The target is a Fur family transcriptional regulator from Flammeovirga.

Target sequence: MKNEQNIFDLLSSYGIRKTNFRIELLRLFLQKGHGLSHKDIKEEIQCMPDKVTIYRALDTFLEKGIIHRVPDINNVSKYALTNTTSTQSQHNHAHFICKECKKTFCMSEIQIPEVRSKNGFAIESTKLVLEGICPNCNSN

Starting binder sequence: QNKYKNKELYQLLIRFLILIEQLKNAKSEKARKAILKSVEETHEEALKILKEKKGEYSKNALKLFFNIIQELAKYLSAKMAKKFIKEFKKAVQ

Predicted complex (target, then binder):
């Protein structure tokens, strides 16, 4: 289908060599819409990827910039698609951690205020972490 | 191929792909309306990005962009889909 070809073309555009696992990994990130850990990926993808295969694919996706690291309530490594395209905040956006389901969401629409140091600190990035109850957990 | 010049476009494509998945899985009219609002906002940002970099995106990158917009159009009203495609075509000329 056209959506499958779009996934192939998107990986190619990022310079990512296509493998069956990497195609399914991108599909999973698109489907879930929240941060994913190694455990989440292992449980959701039907092929039998060993731990090294998962780490290698994640490292490649990080290096090529299609995903980024996101905070987790228990400090487990989590990753999410990079989709912040504003010219003013390409590397800065807010994350929301749900205390009920423990999922982490990217809140790309929330602009983080520019912070400047008057004491000579060179600020290279700003992170905003929100905590609370996500819509799914709040509606139950 | 100019990877860095196209990167903003590729990130925008990911945003549209996420919105497509959300529209596919919307379980209520309230959820659908919220997603469509995000589609409108993403459309406005996309127009800014395309106009700012007029003529700098590769032919293959623009082809992929319009393929994804055509997929999105399946989940929009005919009026909205026609408007989006027309405005995007104008923005890249």
């Amino acid at each position: 289908m056209k959506n499958e070809q779009n996934i192939f073309d998107l990986l190619s555009s990022y310079g990512i060599r296509k493998t069956n696992f990497r195609i399914e990994l991108l599909r999973l990130f698109l489907q879930k819409g929240h941060g994913l850990s190694h455990k989440d990926i292992k449980e959701e993808i039907q092929c039998m990827p060993d731990k090294v295969t998962i780490y290698r694919a994640l490292d490649t996706f990080l290096e090529k910039g299609i995903i980024h690291r996101v905070p987790d309530i228990n400090n487990v490594s989590k990753y999410a698609l990079t989709n912040t395209t504003s010219t003013q905040s390409q590397h800065n956006h807010a994350h929301f951690i749900c205390k009920e389901c423990k999922k982490t969401f990217c809140m790309s629409e929330i602009q983080i205020p520019e912070v400047r140091s008057k004491n000579g600190f060179a600020i290279e990035s700003t992170k905003l972490v929100l905590e609370g109850i996500c819509p799914n957990c709040n509606s139950n | 191929q100019n990877k860095y010049k196209n990167k903003e476009l590729y990130q925008l494509l990911i945003r549209f792909l996420i919105l497509i998945e959300q529209l596919k899985n919307a379980k209520s009219e309230k959820a659908r309306k919220a997603i469509l609002k995000s589609v409108e906002e993403t459309h406005e940002e996309a127009l800014k990005i395309l106009k700012e970099k007029k003529g700098e995106y590769s032919k293959n990158a623009l082809k992929l962009f319009f393929n994804i917009i055509q997929e999105l159009a399946k989940y929009l009203s005919a009026k909205m889909a026609k408007k989006f495609i027309k405005e995007f075509k104008k923005a890249v000329q």

Every structure and every effect on binding described here comes from computation, and none has been measured.

We begin with a candidate that makes three substitutions in the binder: R15->L, I49->S and L64->R. R15, on helix 1, lies against target N83; I49, on helix 2, against target T85; and L64, on helix 3, against target N6, D9 and L10. Together they are predicted to weaken binding greatly. The candidate cannot be placed reliably on the target, so we have no new contacts to read. Losing two hydrophobic side chains is a plausible cause, and the starting design remains the current lead.

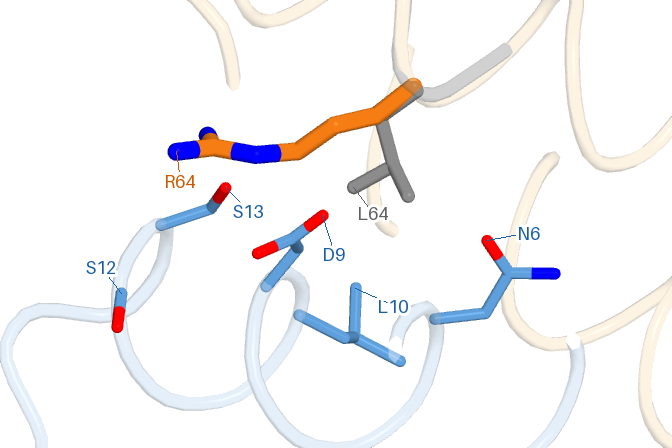
L64->R, laid onto the starting design's pose near target N6, D9 and L10, with the old side chain gray, the new one orange and target residues blue. Here and below, any dashes link polar atoms that lie close in one sampled model; the discussion ignores those that don't recur across predictions.

Now consider E8->T, Q11->H and I18->K, all on helix 1. E8 grazes target T85 and T87, Q11 meets target N83, and I18 rests on target L81. This combination is predicted to weaken binding. T8 still grazes T85, H11 reaches T82 as well as N83, and K18 stays on L81, while binder E21 loses target L30. A charged lysine may be a poor partner for that leucine, although its effect isn't isolated.

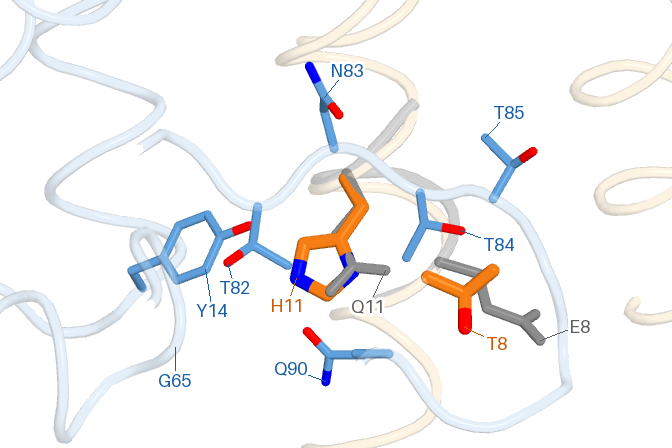
Q11->H and E8->T, with target T82, N83, T84 and T85.

Next come Y10->S, R15->H and L64->Y. Binder Y10 lies across target S13 and Y14, R15 against target N83, and L64 against target N6, D9 and L10. Binding is predicted to weaken sharply, and no trustworthy arrangement of the complex emerges. Serine gives up an aromatic surface and tyrosine needs more room than leucine, so either could contribute.

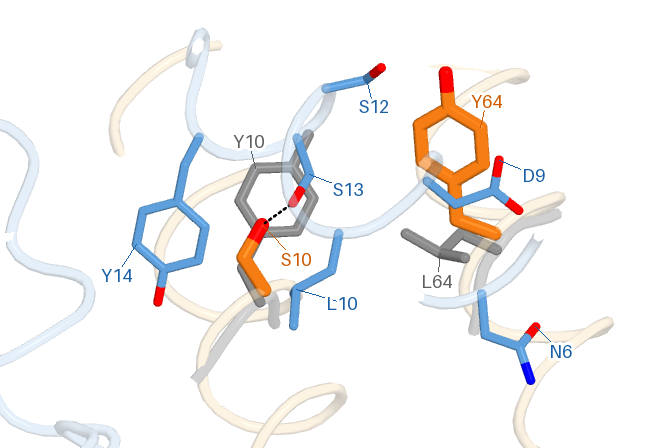
L64->Y and Y10->S, with target N6, D9, L10, S13 and Y14.

Take Q11->N, R15->N and N67->Y. Binder Q11 and R15 both contact target N83, while N67, on helix 3, only brushes target N6. The candidate is predicted to weaken binding severely. Its position on the target is too uncertain to show why, though asparagine is both shorter and less favorable in a helix than the residues it replaces.

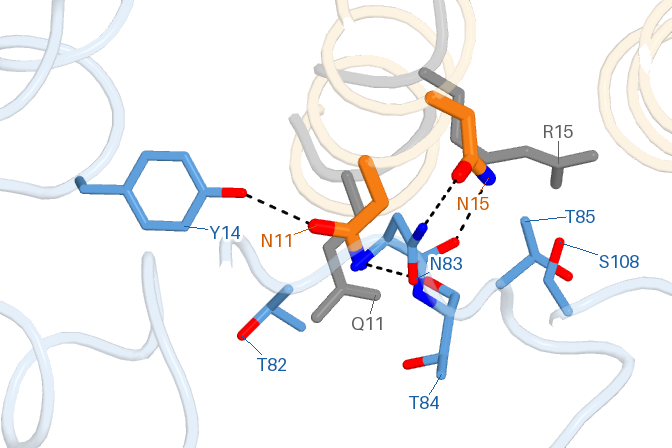
Q11->N and R15->N, with target T82, N83, T84 and T85.

Here is a charge reversal on its own, E8->R, at a binder position that skims target T85 and T87. Predicted binding is essentially unchanged. R8 finds no lasting partner. Binder E21 loses target L30, and binder I49 and the hydrogen bond from E45 both let go of target T85, which suggests these contacts matter little here. We keep the starting design.

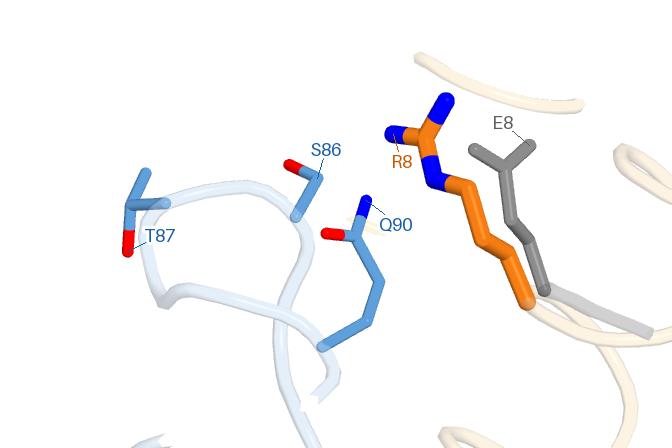
E8->R, with target S86, T87 and Q90.

Q11->E puts an acid in place of the binder amide that lies against target N83. It is predicted to leave binding about where it was. E11 keeps the same contact, probably because glutamate and glutamine are so alike in size and shape. The substitution isn't kept.

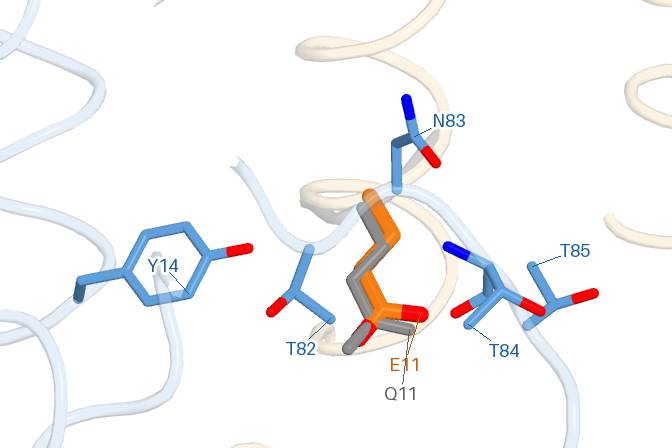
Q11->E, with target T82, N83 and T84.

Farther along helix 1, L17->M replaces a leucine that rests on target L30. This is predicted to strengthen binding. M17 holds on to L30 and also reaches target N6, so the likely benefit is a longer, more flexible hydrophobic chain that spans the two. The gain comes even though binder K74 now sits near the like-charged target K2 and binder E45 loses its hydrogen bond to target T85. This candidate becomes the current lead.

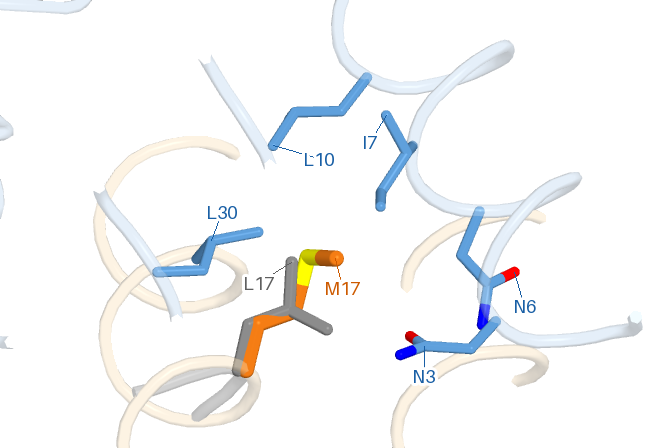
L17->M, with target N6, L10 and L30.

On that background we try E45->A, K54->P and E71->S. Binder E45 now only grazes target T85, K54 sits in a loop with no stable target contact, and E71, on helix 3, brushes target K2, N3 and N6. The three together are predicted to strengthen binding. S71 makes a hydrogen bond to N6, A45 still grazes T85, and P54 has no partner. Binder L12 gains target T85, I14 gains target I66 and I18 gains target N83, while E21 loses target L30. The serine's bond is an appealing explanation, but proline might also stiffen the loop, and we can't divide the credit. All three carry forward into the current lead.

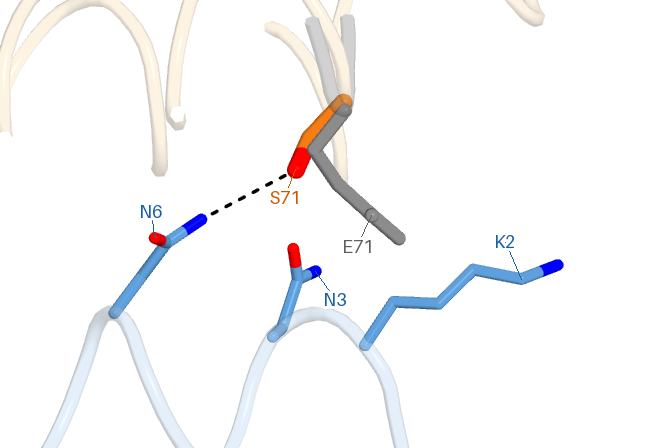
E71->S, with target K2, N3 and N6.

E8->R comes up again, with binder E8 now lightly touching target S86. The prediction shows no real change in binding. R8 hydrogen-bonds to the backbone of S86 and lies against target T87, but such contacts at the rim may do little more than replace water. E8 stays.

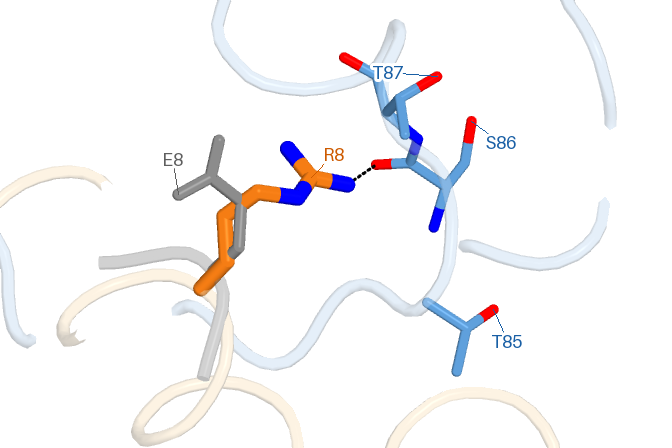
E8->R, with target T85, S86 and T87.

With I18->V, we take one carbon from the binder side chain that contacts target L81 and N83. Binding is predicted to hold steady. V18 only skims target L30 and L81, while binder E21 regains L30, perhaps making up the difference. The current lead keeps its isoleucine.

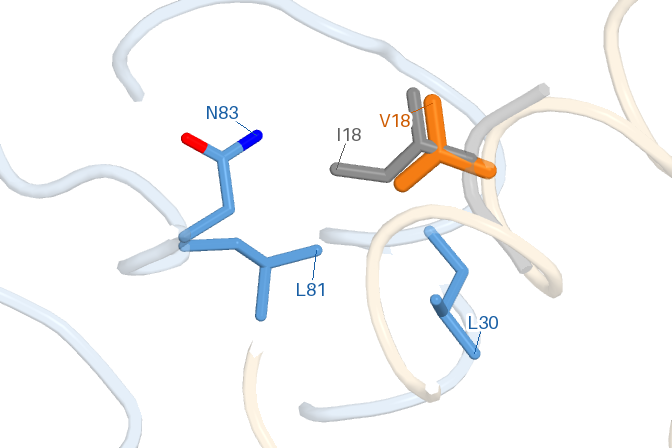
I18->V, with target L30, L81 and N83.

Now we combine L12->R, I14->Q and S71->Y. Binder L12 touches target T85, I14 nestles among target L10, Y14, I66, L81 and N83, and S71 hydrogen-bonds to target N6. The net predicted effect on binding is negligible. R12 hydrogen-bonds to target T84, and Y71 lies against target N3. Q14 keeps L10 and I66 while hydrogen-bonding to Y14 and to the backbone of target I66 and T82. Those bonds may repay the cost of putting an amide in a hydrophobic site. None of the three is adopted.

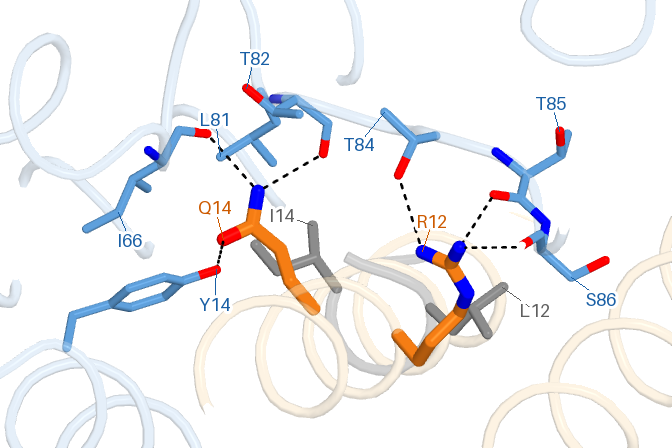
I14->Q and L12->R, with target Y14, I66, T82, T84 and T85.

Another candidate carries E8->Y, R15->I and N67->H. Binder E8 grazes target S86, R15 lies along target N83 and T85, and N67 brushes target N6 and D9. A large weakening of binding is predicted. Y8 gains target T87 and H67 still brushes N6, but I15 retains only N83. Binder I49 picks up T85, while I14 loses target I66, I18 loses N83 and S71 loses its bond to N6. A short, branched residue at 15 may suit this polar loop poorly, though the other substitutions could share the blame.

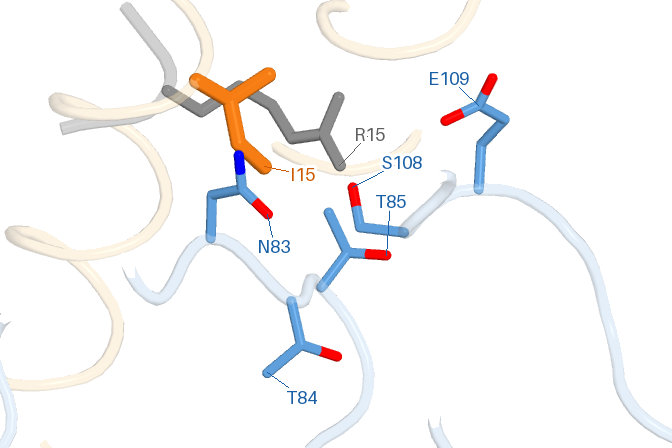
R15->I, with target N83, T84 and T85.

What about Q11->M, I14->V and L64->M? Binder Q11 contacts target T82 and N83, I14 fills the site around target L10, Y14, I66, L81 and N83, and L64 covers target N6, D9 and L10. These substitutions are predicted to weaken binding substantially. M11 keeps only T82, V14 only L10 and L81, and M64 loses D9. Binder I68 and S71 also come away from N6. The interface seems to loosen in several places at once, with valine probably too small for its site.

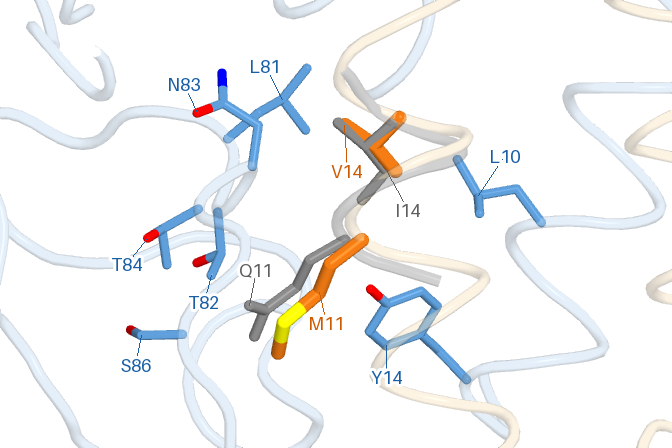
I14->V and Q11->M, with target L10, Y14, L81, T82 and N83.

L12->F places an aromatic ring where the binder's leucine touches target T85. Binding is predicted to strengthen. F12 spreads across target T84, T85 and S86. Binder Q11 gains a backbone-to-backbone hydrogen bond with T84, R15 also reaches T84, and E21 recovers target L30, although L64 loses target N6. The broad ring likely gives the target's loop a surface to settle against, and F12 joins the current lead.

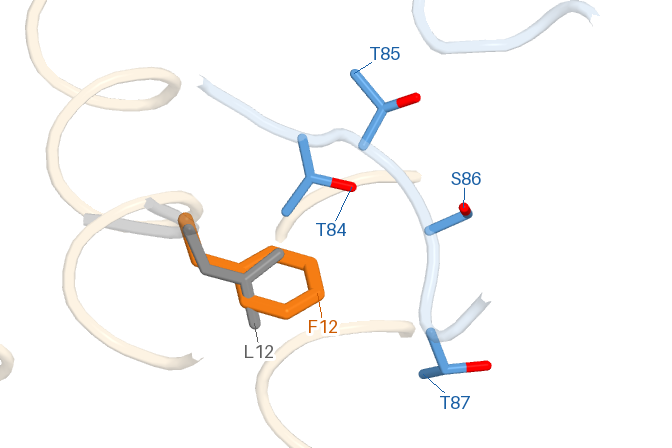
L12->F, with target T84, T85, S86 and T87.

We turn to Y10->L, R15->E and A81->G. Binder Y10 covers target S13 and Y14, R15 runs along target N83, T84 and T85, and A81, on helix 4, has no stable target contact. The set is predicted to weaken binding markedly. Leucine keeps the tyrosine's partners, E15 hydrogen-bonds to N83 but leaves the threonines, and G81 remains without a partner. Binder Q11 loses T84, including the backbone bond, and F12 loses target S86. The looser hold on the loop may matter, as may the missing ring or a glycine destabilizing its helix.

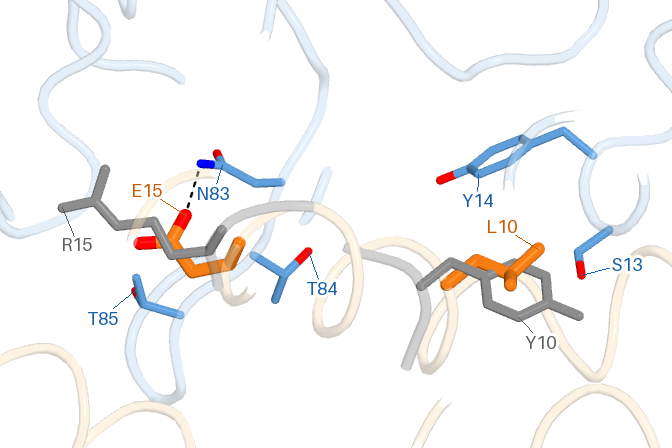
R15->E and Y10->L, with target S13, Y14, N83, T84 and T85.

Consider Y10->H, I14->F and M17->L. Binder Y10 meets target S13 and Y14, I14 occupies the site around target I66 and L81, and M17 spans target N6, L10 and L30. Here the prediction is for much weaker binding. H10 adds a hydrogen bond to S13 and F14 reaches target L26, but L17 keeps only L30. Binder Q11 loses target T82, N83 and its backbone bond to T84. The bulkier phenylalanine may push that loop away, and restoring leucine undoes an earlier predicted gain.

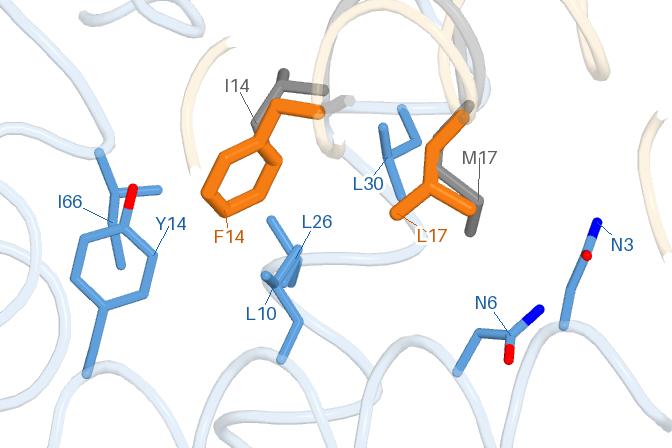
I14->F and M17->L, with target N6, L10, Y14, L26, L30 and I66.

E8->R, R15->E and N25->Q all fall on helix 1. Of the old residues, only R15 has steady partners, target N83, T84 and T85. Predicted binding scarcely moves, and the current lead stands. R8 meets target T87 and Q88, bonding to the backbone of T87. E15 hydrogen-bonds to N83 and touches T85, and Q25 bonds to the backbone of target Q31, while binder I14 loses target I66. So position 15 apparently need not be positive. That shifts suspicion for the earlier R15->E candidate toward Y10->L or A81->G, unless the new bonds here mask a cost.

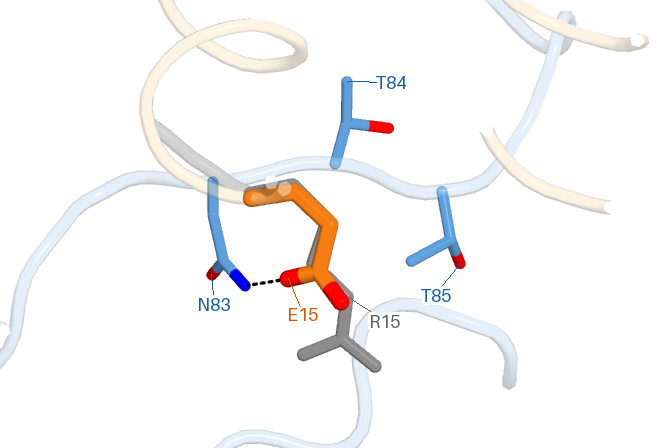
R15->E, with target N83, T84 and T85.

Next we have Y10->F, E21->A and L64->D. Binder Y10 lies on target S13 and Y14, E21 on target L30 and Q31, and L64 on target D9 and L10. They are predicted to weaken binding by a wide margin. F10 retains only S13, A21 only Q31, and D64 sits close to the like-charged D9. The binder shifts on the target, with Q11 finding other hydrogen bonds as both it and F12 leave target T84. Charge repulsion in place of a hydrophobic contact is a likely contributor.

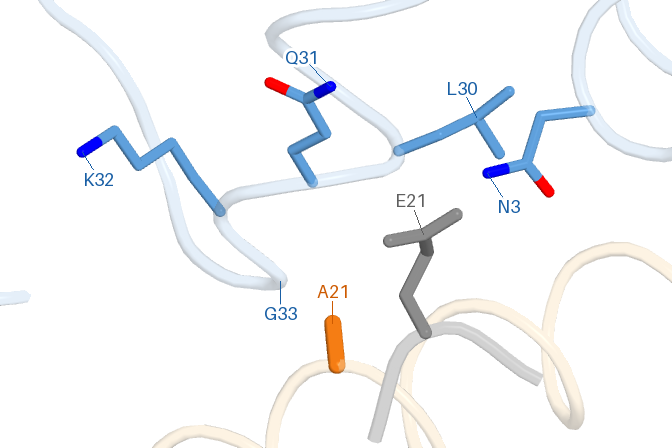
E21->A, with target L30, Q31 and G33.

Now take E21->N, E41->Q and L64->Q. Binder E21 contacts target L30 and Q31, E41 on helix 2 grazes target T85, and L64 covers target D9 and L10. This candidate is predicted to weaken binding greatly. N21 hydrogen-bonds to the backbone of L30, Q41 has no lasting partner, and Q64 keeps D9 but loses L10. Binder Q11 loses its backbone bond to target T84, F12 loses target S86 and I18 loses target N83. Since glutamine is neutral, the lost hydrophobic contact may matter even without repulsion, though the change at 21 could also contribute.

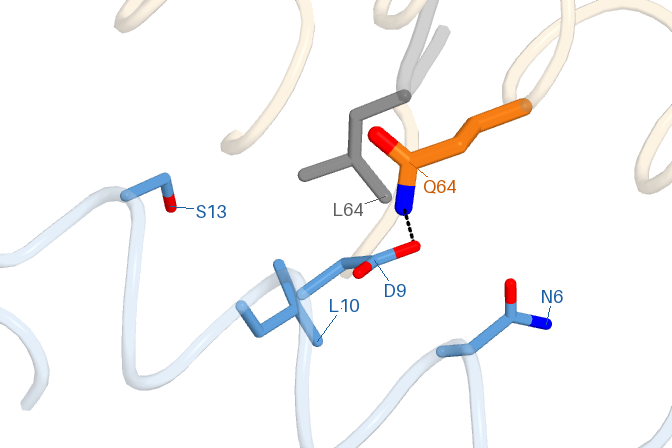
L64->Q, with target N6, D9, L10 and S13.

The best design overall is therefore the one carrying L12->F, L17->M, E45->A, K54->P and E71->S. It is predicted to bind far more strongly than the starting design, and its interface is modelled with confidence.

Final binder sequence: QNKYKNKELYQFLIRFMILIEQLKNAKSEKARKAILKSVEETHEAALKILKEKPGEYSKNALKLFFNIIQSLAKYLSAKMAKKFIKEFKKAVQ

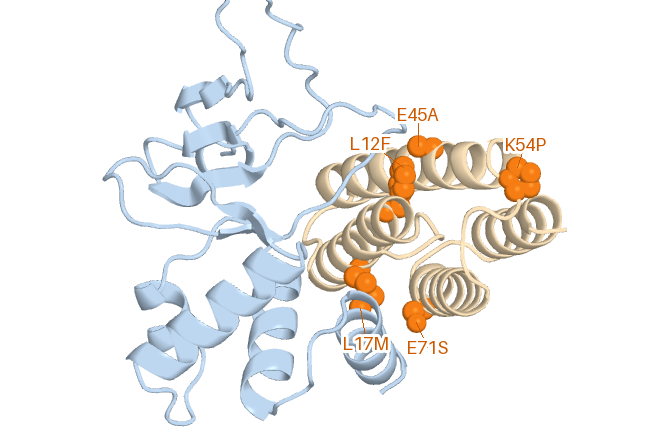
The whole final complex, with the target pale blue, the binder pale orange and the side chains that differ from the start as orange spheres.

So what does this target want? The predictions favor a binder whose first helix covers the hydrophobic patch of target L10, Y14, L30, I66 and L81 while supporting the loop from T82 to T87. The clearest evidence is for an aromatic ring at binder position 12, against that loop, and a flexible methionine at 17, reaching from target L30 to N6. Each improves predicted binding on its own.

Binder position 14 appears to need a medium-sized side chain, either isoleucine or possibly a glutamine whose hydrogen bonds are satisfied. Position 18 accepts isoleucine or valine. At 11 and 15, long polar side chains, glutamate included, suit the loop around target N83. Serine at 71 offers a hydrogen bond to target N6, though its separate value is unproven, and extra contacts from position 8 bring no evident gain.

The predictions also favor keeping binder Y10 against target S13 and Y14, and binder L64 against target D9 and L10. Every candidate that replaces either is predicted to bind far more weakly, though always with other substitutions present. With the same caveat, they argue against a charged or polar residue at 64, valine or phenylalanine at 14, lysine at 18, shorter side chains at 15 or 21, and changes that pull helix 1 away from target T84.